# Designing a nanobody against a Pseudomonas VapC toxin

The target was a VapC family toxin from a Pseudomonas type II toxin-antitoxin system.

Target sequence: MKYLLDTHLLAWAMIDSPKLSNRARAIIMEPSNTLYFSVVSLWELAIKGRVDQVGISAAELREELLAAGYEELPIIAAHTLGVATLPPIHRDPFDRLLIATAASYMGGMTLLTHDATVAQYASTIVHV

Starting nanobody, numbered sequentially along the chain: EVQLVESGGGLVQAGGSLRLSCVASGITSHVRMFAWYRQPPGNERDWVATILGGSTAYADSVKGRFTVSRDNAKNTLYLQMNSLEPEDTATYYCWDKKDKIWGQGTLVTVSS

Co-folded model of the target and the binder:
């Protein structure tokens, strides 16, 4: 399966946080799954300085994710234009771009999120 | 050049224990996902265990008997195999998810 992780999950995974749910751990630990991060999450961290109580820099997060075997997704026009079609359920622009990114992937990509509100956008989004 | 080298395989009696090692040269990240697989004679490779950071996961057939660990200072992965059974007979491989690299394997034979 192909999973795009939201920014909180990425940060929690890299520090092995107890906030990472058992369901999220099982998905991350499954060797046949392909795990993705979007540069949107790096941008979010760079702007906000931290995610939850995790004080990892955007550069450090990227280095750790690549070393752990995560695949990097760039932002492209299709992702940004897709945001305009999203209903106003969730207001965070970073999460909205993640939703649109996962939805644009022709081969099927599941957005994995810690946020139940984000999961309301589609049955293919998995709340953990 | 990235390489994985397994060792520690051999012949062991049923109920015995064995520790396999996998030395990962050219790989320096401590957060890298590694897995152990095994290939029984005449069969496909089966997943055994995964380690990522402090987290581990195991196939049902080995839970409670096998333990995966790592020593980051030595870039070495371990598979501690206890209460071995004849069906554990296989060539054991370590695997690096990032570069999708396999080791050469180490043969474990469990006699009854």

Every structure and every shift in binding below came from prediction, not from measurement.

## Step 1: Positions 50 and 98

Phenylalanine in place of Thr50 in CDR2, with methionine in place of Lys98 in CDR3, was predicted to weaken binding. In the starting design, Thr50 had rested against target Met29, and Lys98 against target Ala67 and Gly69. The variant could not be placed reliably on the target, and neither swap could be blamed individually. The starting design remained the incumbent, meaning the best so far.

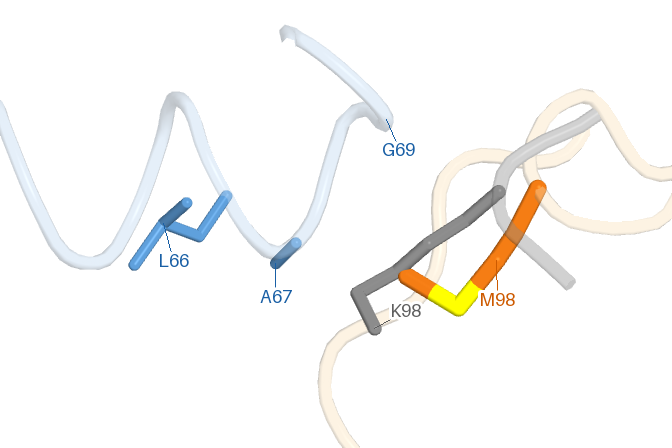
Methionine (orange) in place of Lys98 (gray), with target Leu66, Ala67 and Gly69 in blue. Dashes in these pictures mark polar contacts in a single prediction; the discussion ignores those that don't recur across predictions.

## Step 2: Position 98

Arginine in place of Lys98 was predicted to weaken binding, so it was dropped. The positive charge survived, but the model again settled on no dependable arrangement. Arginine's broad, flat tip may have fitted less well than lysine beside target Ala67 and Gly69.

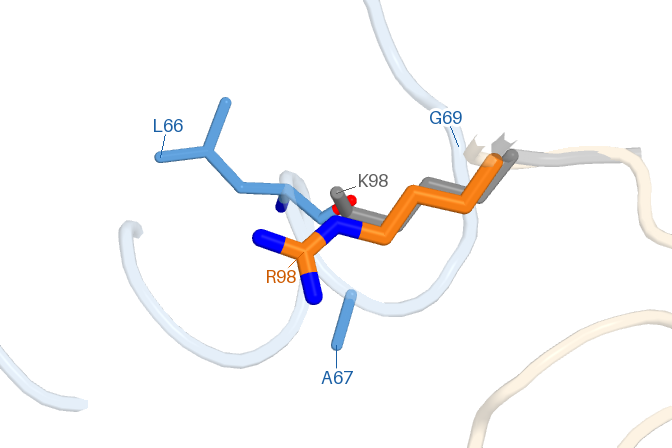
Arginine in place of Lys98, with target Leu66, Ala67 and Gly69.

## Step 3: Position 57

Valine in place of Ala57 in CDR2 left predicted binding about the same, and the incumbent stayed. Both side chains lay against target Met29, so the extra carbon apparently added little to what alanine already supplied.

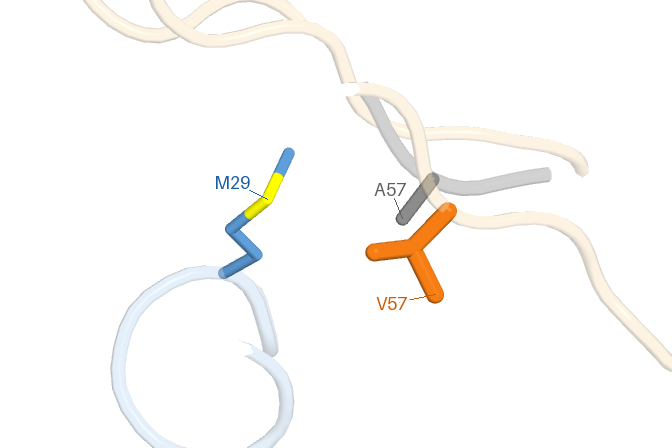
Valine in place of Ala57, beside target Met29.

## Step 4: Position 97

With glutamine in place of Lys97 in CDR3, binding was predicted to weaken. The lysine had hydrogen-bonded to the backbone of target Pro31 and Asn33, both in a loop. Shorter, uncharged glutamine may have been unable to reproduce those bonds, though its complex was too uncertain to tell. Lysine was kept.

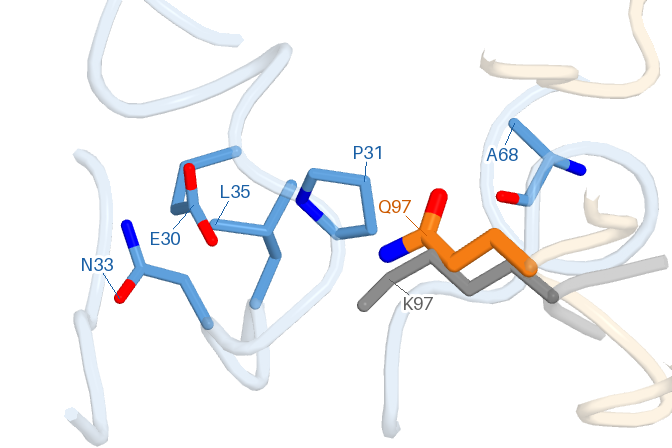
Glutamine in place of Lys97, with target residues including Pro31 and Asn33.

## Step 5: Position 54

Serine in place of Gly54 in CDR2 was predicted to strengthen binding and joined the incumbent. Glycine and serine alike only grazed target Asp16, so the contacts did not explain the gain.

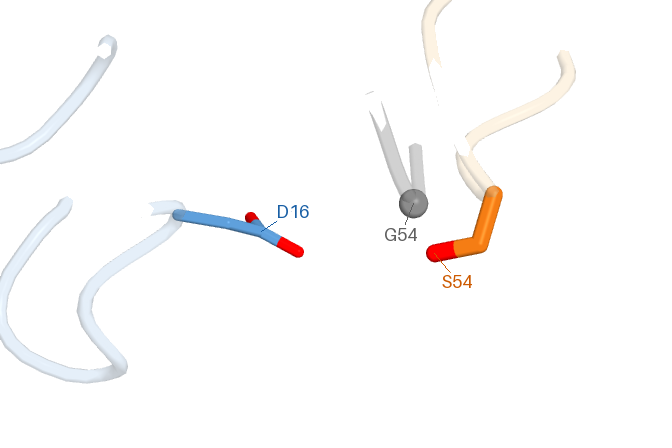
Serine in place of Gly54, near target Asp16.

## Step 6: Position 32

Putting leucine in place of Arg32 in CDR1 was predicted to strengthen binding, and the swap was carried forward. Arginine had hardly reached target Ala67. Leucine nestled against Ala67 and Ala68 on a target helix, and its backbone hydrogen-bonded to that of Ala67. A compact nonpolar side chain plausibly suited these alanines better than a long, charged one.

Neighboring contacts shifted too. Binder Met33 gained target Pro31 and Ala68, and binder Ala35 also reached that proline. Binder Val31 lost target Ala67 and Ala68, while binder Trp95 lost the proline.

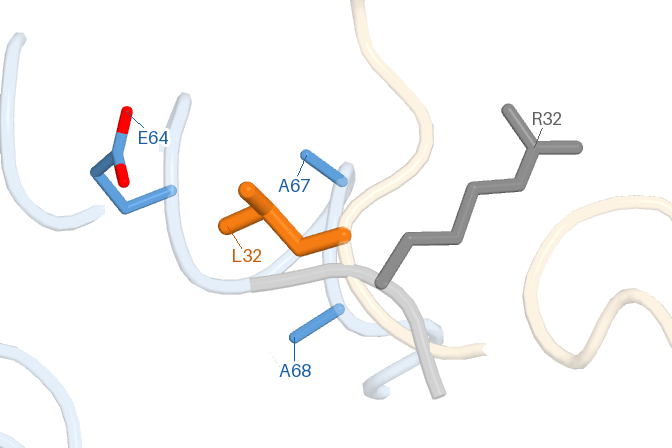
Leucine in place of Arg32, with target Glu64, Ala67 and Ala68.

## Step 7: Positions 53 and 55

Lysine in place of Gly53 and methionine in place of Ser55, both in CDR2, were together predicted to strengthen binding. Both entered the incumbent.

Glycine had made no lasting contact, whereas lysine formed a salt bridge with target Glu64 and a hydrogen bond to the backbone of target Met14. Serine had hydrogen-bonded to target Asp16 and touched target Met29. Methionine gave up that bond but spread across the target's Ala13, Asp16, Leu20, Arg25 and Met29. Elsewhere, binder Met33 slipped off target Pro31. Charge pairing and broader packing both looked useful, but this step could not divide the credit.

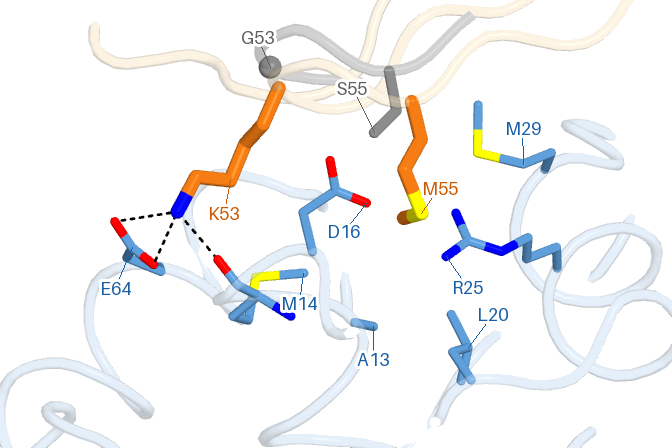
Lysine in place of Gly53 and methionine in place of Ser55, with target Ala13, Met14, Asp16, Leu20, Arg25, Met29 and Glu64.

## Step 8: Positions 50 and 52

The CDR2 pairing of proline in place of Thr50 with phenylalanine in place of Leu52 was predicted to weaken binding and was discarded. Proline touched target Met29 and Pro31 but lacked threonine's hydrogen bond to the Met29 backbone. Phenylalanine kept leucine's contacts with target Met29 and Ala68 and added target Met14.

Binder Trp47 gained packing and a hydrogen bond with target Glu30. However, binder Leu32 lost its backbone bond to target Ala67 and its contacts with target Glu64 and Ala68. The losses may have outweighed the gains.

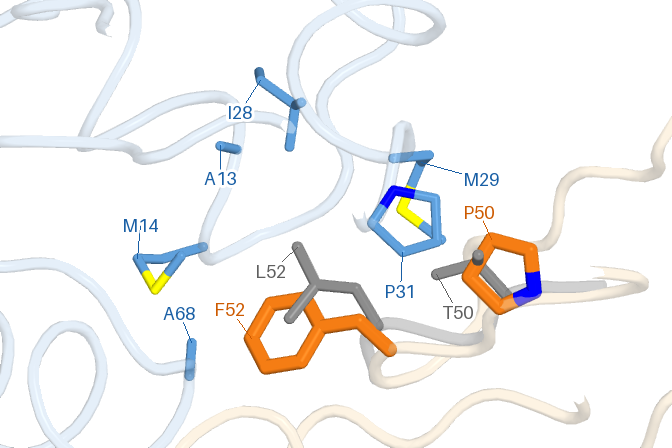
Proline in place of Thr50 and phenylalanine in place of Leu52, with target residues including Met14, Met29, Pro31 and Ala68.

## Step 9: Position 52

On its own, phenylalanine in place of Leu52 was predicted to weaken binding sharply, so leucine stayed. The ring reached the target's Met14 and Ile28 as well as Met29 and Ala68. Meanwhile, binder Ala35 parted from target Pro31, and binder Met55 from target Ala13. The bulkier ring probably won its extra contacts by disturbing the surrounding fit. Why the penalty had been milder alongside proline was unclear.

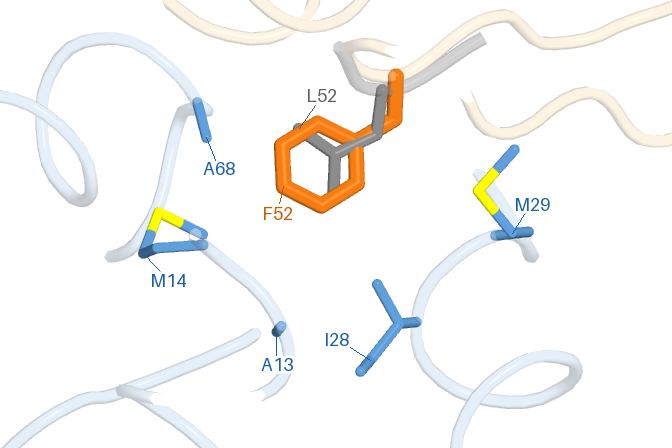
Phenylalanine in place of Leu52, with target Ala13, Met14, Ile28, Met29 and Ala68.

## Step 10: Position 53

Threonine in place of Lys53 was predicted to weaken binding and was not adopted. The short, neutral side chain found no stable partner, forfeiting the salt bridge to target Glu64 and the bond to the backbone of target Met14. Binder Met33 regained target Pro31, apparently without making up the difference. This isolated swap suggested that the lysine contributed in its own right.

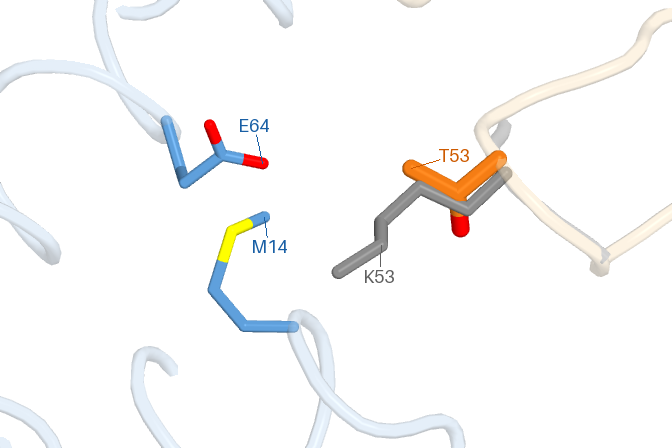
Threonine in place of Lys53, with target Met14 and Glu64.

## Step 11: Positions 32 and 54

With lysine in place of Leu32 and phenylalanine in place of Ser54, binding was predicted to weaken, and the incumbent held. Leucine had covered target Glu64, Ala67 and Ala68. Lysine touched only Ala67, without the backbone bond. Binder Met33 lost target Met29 and Ala68, although binder Val31 picked up target Glu64.

Phenylalanine, like serine, merely brushed target Asp16. The contacts therefore pointed toward position 32, though neither swap was tested alone.

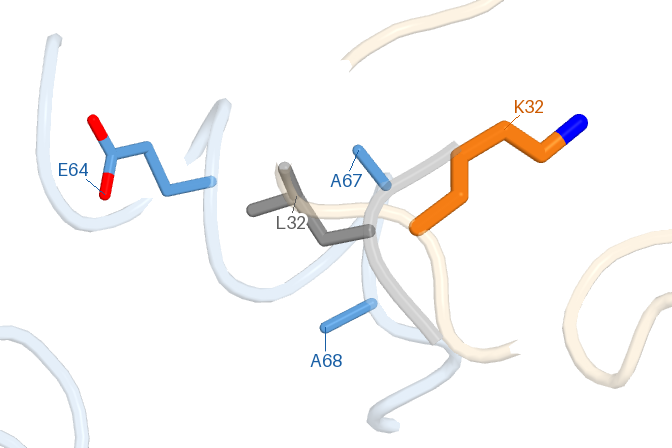
Lysine in place of Leu32, with target Glu64, Ala67 and Ala68.

## Step 12: Position 32

Phenylalanine in place of Leu32 was predicted to weaken binding, leaving the incumbent unchanged. The ring still met target Ala67, but the backbone bond and the packing against target Glu64 and Ala68 disappeared. Being hydrophobic was evidently not enough, and leucine's smaller, branched shape may have been what let the backbones approach.

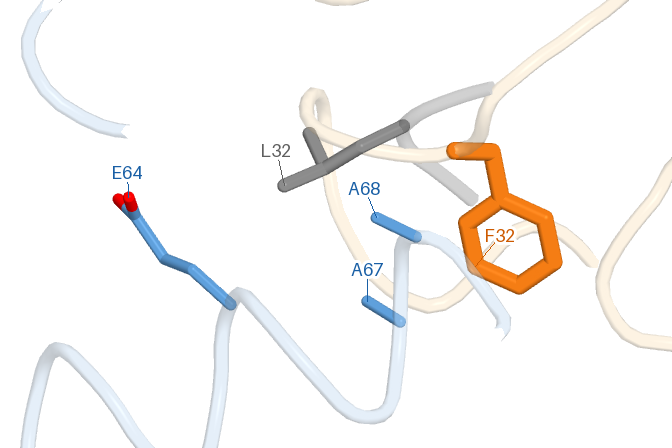
Phenylalanine in place of Leu32, with target Glu64, Ala67 and Ala68.

## Step 13: Positions 52 and 55

Combining methionine in place of Leu52 with asparagine in place of Met55 was predicted to weaken binding, and neither was kept. The new Met52 retained target Met29 and Ala68 and added target Met14. Asparagine hydrogen-bonded to target Arg25 and stayed against target Asp16 and Met29, but no longer reached target Ala13 or Leu20. Losing that nonpolar packing was a plausible cost, although position 52 could have contributed.

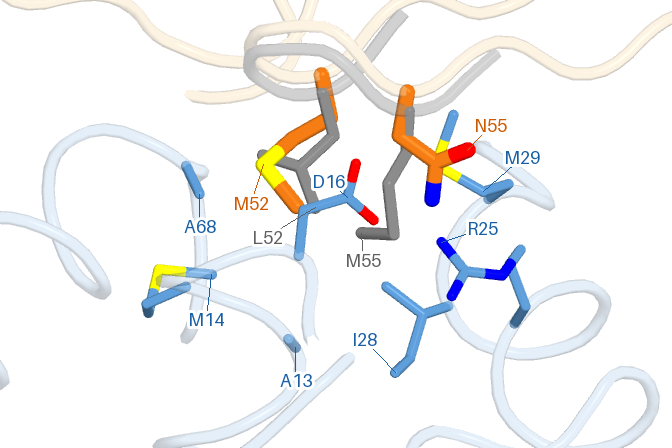
Methionine in place of Leu52 and asparagine in place of Met55, with target residues including Met14, Asp16, Arg25 and Met29.

## Step 14: Position 30

Tyrosine in place of His30 in CDR1 made no appreciable difference to predicted binding, so histidine remained. Histidine had leaned on target Ala67. Tyrosine did too, while also touching target Glu63 and hydrogen-bonding to target Glu64. The contacts gave no clear reason why these additions brought no benefit.

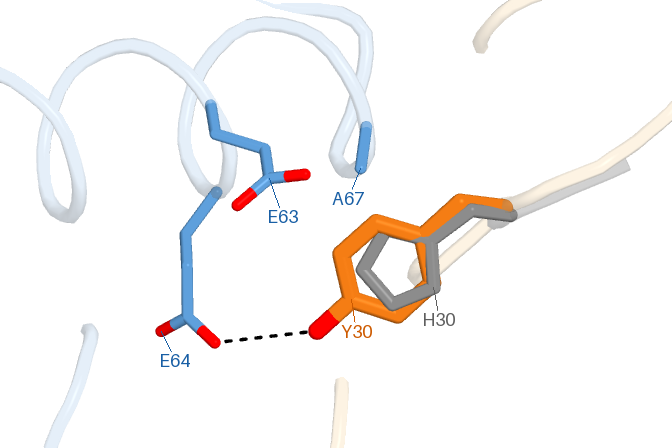
Tyrosine in place of His30, with target Glu63, Glu64 and Ala67.

## Step 15: Position 55

Phenylalanine in place of Met55 was predicted to weaken binding greatly and was rejected. It kept the target's Asp16, Arg25 and Met29 but lost Ala13 and Leu20, just as asparagine had. Binder Met33 recovered target Pro31. A rigid ring probably could not follow the path that flexible methionine took across this patch.

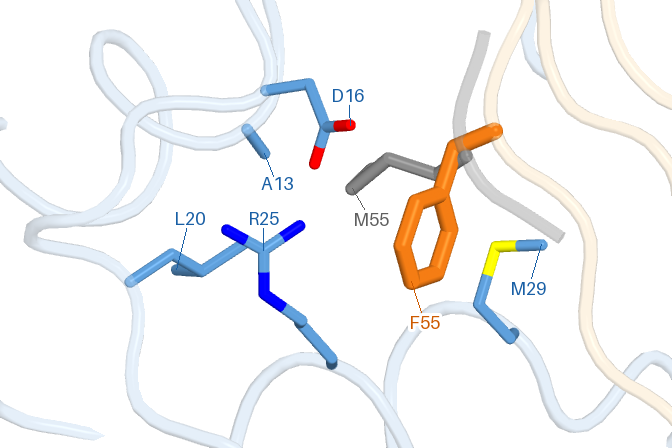
Phenylalanine in place of Met55, with target Ala13, Asp16, Leu20, Arg25 and Met29.

## Step 16: Positions 51 and 97

With tyrosine in place of Ile51 in CDR2 and tryptophan in place of Lys97, binding was predicted to weaken severely. The incumbent stood. Isoleucine had only skimmed target Met29, while lysine had bonded to the backbone of target Pro31 and Asn33. No trustworthy complex emerged for the variant. Removing the lysine was a likely cause, given step 4, but tyrosine might also have disturbed the nanobody itself.

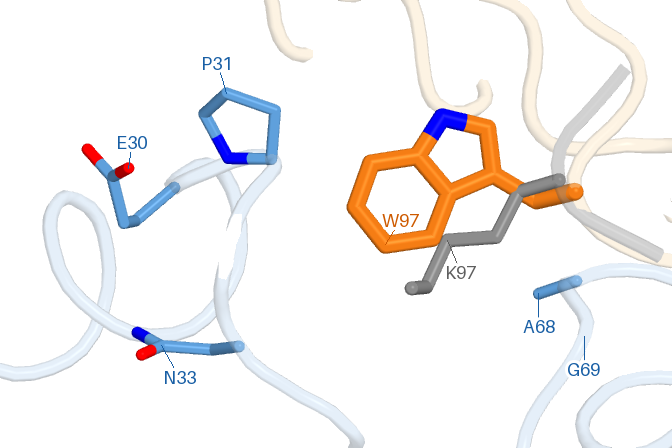
Tryptophan in place of Lys97, with target Glu30, Pro31, Asn33, Ala68 and Gly69.

## Step 17: Positions 32 and 55

Arginine in place of Leu32, plus aspartate in place of Met55, was predicted to weaken binding by a wide margin, and both were dropped. Arginine made only glancing contact with target Ala67 and Ala68 and lost leucine's backbone bond. Aspartate kept target Met29 and formed a salt bridge with target Arg25, but it lost target Ala13 and Leu20 and brought a like charge close to target Asp16.

Binder Met33 also came away from target Met29 and Ala68. In return, binder Val31 touched target Ala67, and binder Lys98 bonded to the backbone of target Leu66. Lost packing and charge repulsion may both have mattered.

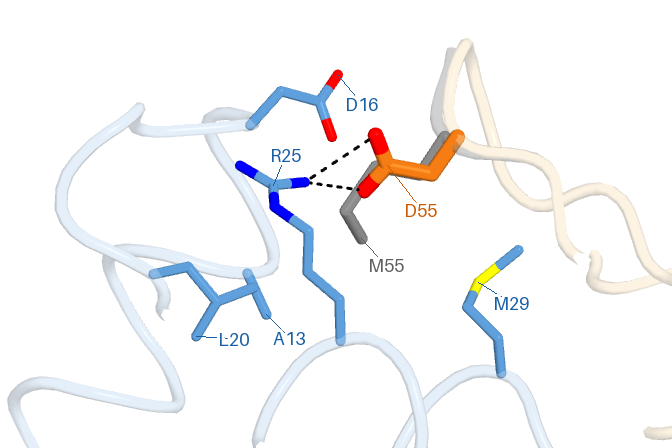
Aspartate in place of Met55, with target Ala13, Asp16, Leu20, Arg25 and Met29.

## The final design

The incumbent from step 7 was the best overall. It carried leucine in place of Arg32, lysine in place of Gly53, serine in place of Gly54 and methionine in place of Ser55. It was predicted to bind far more strongly than the start, with a confidently modelled interface.

Final sequence: EVQLVESGGGLVQAGGSLRLSCVASGITSHVLMFAWYRQPPGNERDWVATILKSMTAYADSVKGRFTVSRDNAKNTLYLQMNSLEPEDTATYYCWDKKDKIWGQGTLVTVSS

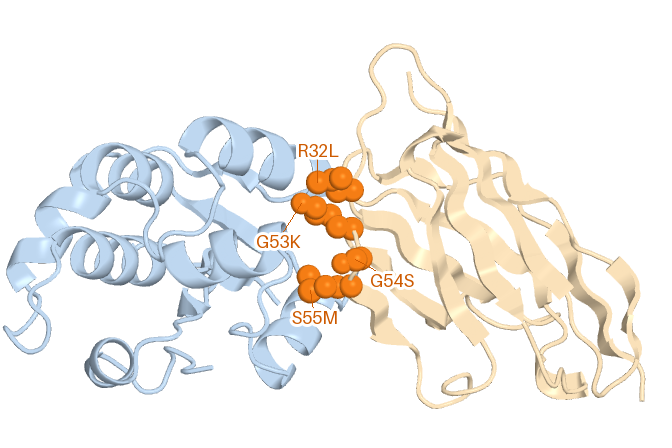
The whole final complex, with the target pale blue, the binder pale orange and the side chains that differ from the start as orange spheres.

## What this target wanted from a binder

The predictions favored side chains whose shape and reach matched the local surface. At binder position 32, that meant leucine against target Ala67 and Ala68, with a hydrogen bond between the backbones. At 52 it meant leucine beside target Met29, and at 55 a flexible methionine extending to target Ala13 and Leu20.

They also favored long, positive side chains at specific sites: binder Lys53 for target Glu64 and the Met14 backbone, and binder Lys97 for the backbone of target Pro31 and Asn33. Lysine fared better than arginine at binder position 98, and serine better than glycine at 54, for uncertain reasons. In the final model, binder Met33, Thr50 and Ala57 also surrounded target Met29, while binder Ala35, Tyr37, Trp47 and Trp95 gathered around target Pro31.

The predictions argued against phenylalanine at binder positions 32, 52 and 55, and against shorter neutral residues at 53 and 97. Paired swaps also cast doubt on positive charge at 32 and short polar or acidic residues at 55. Extra contacts were best treated with caution, especially when they displaced existing packing or backbone hydrogen bonds.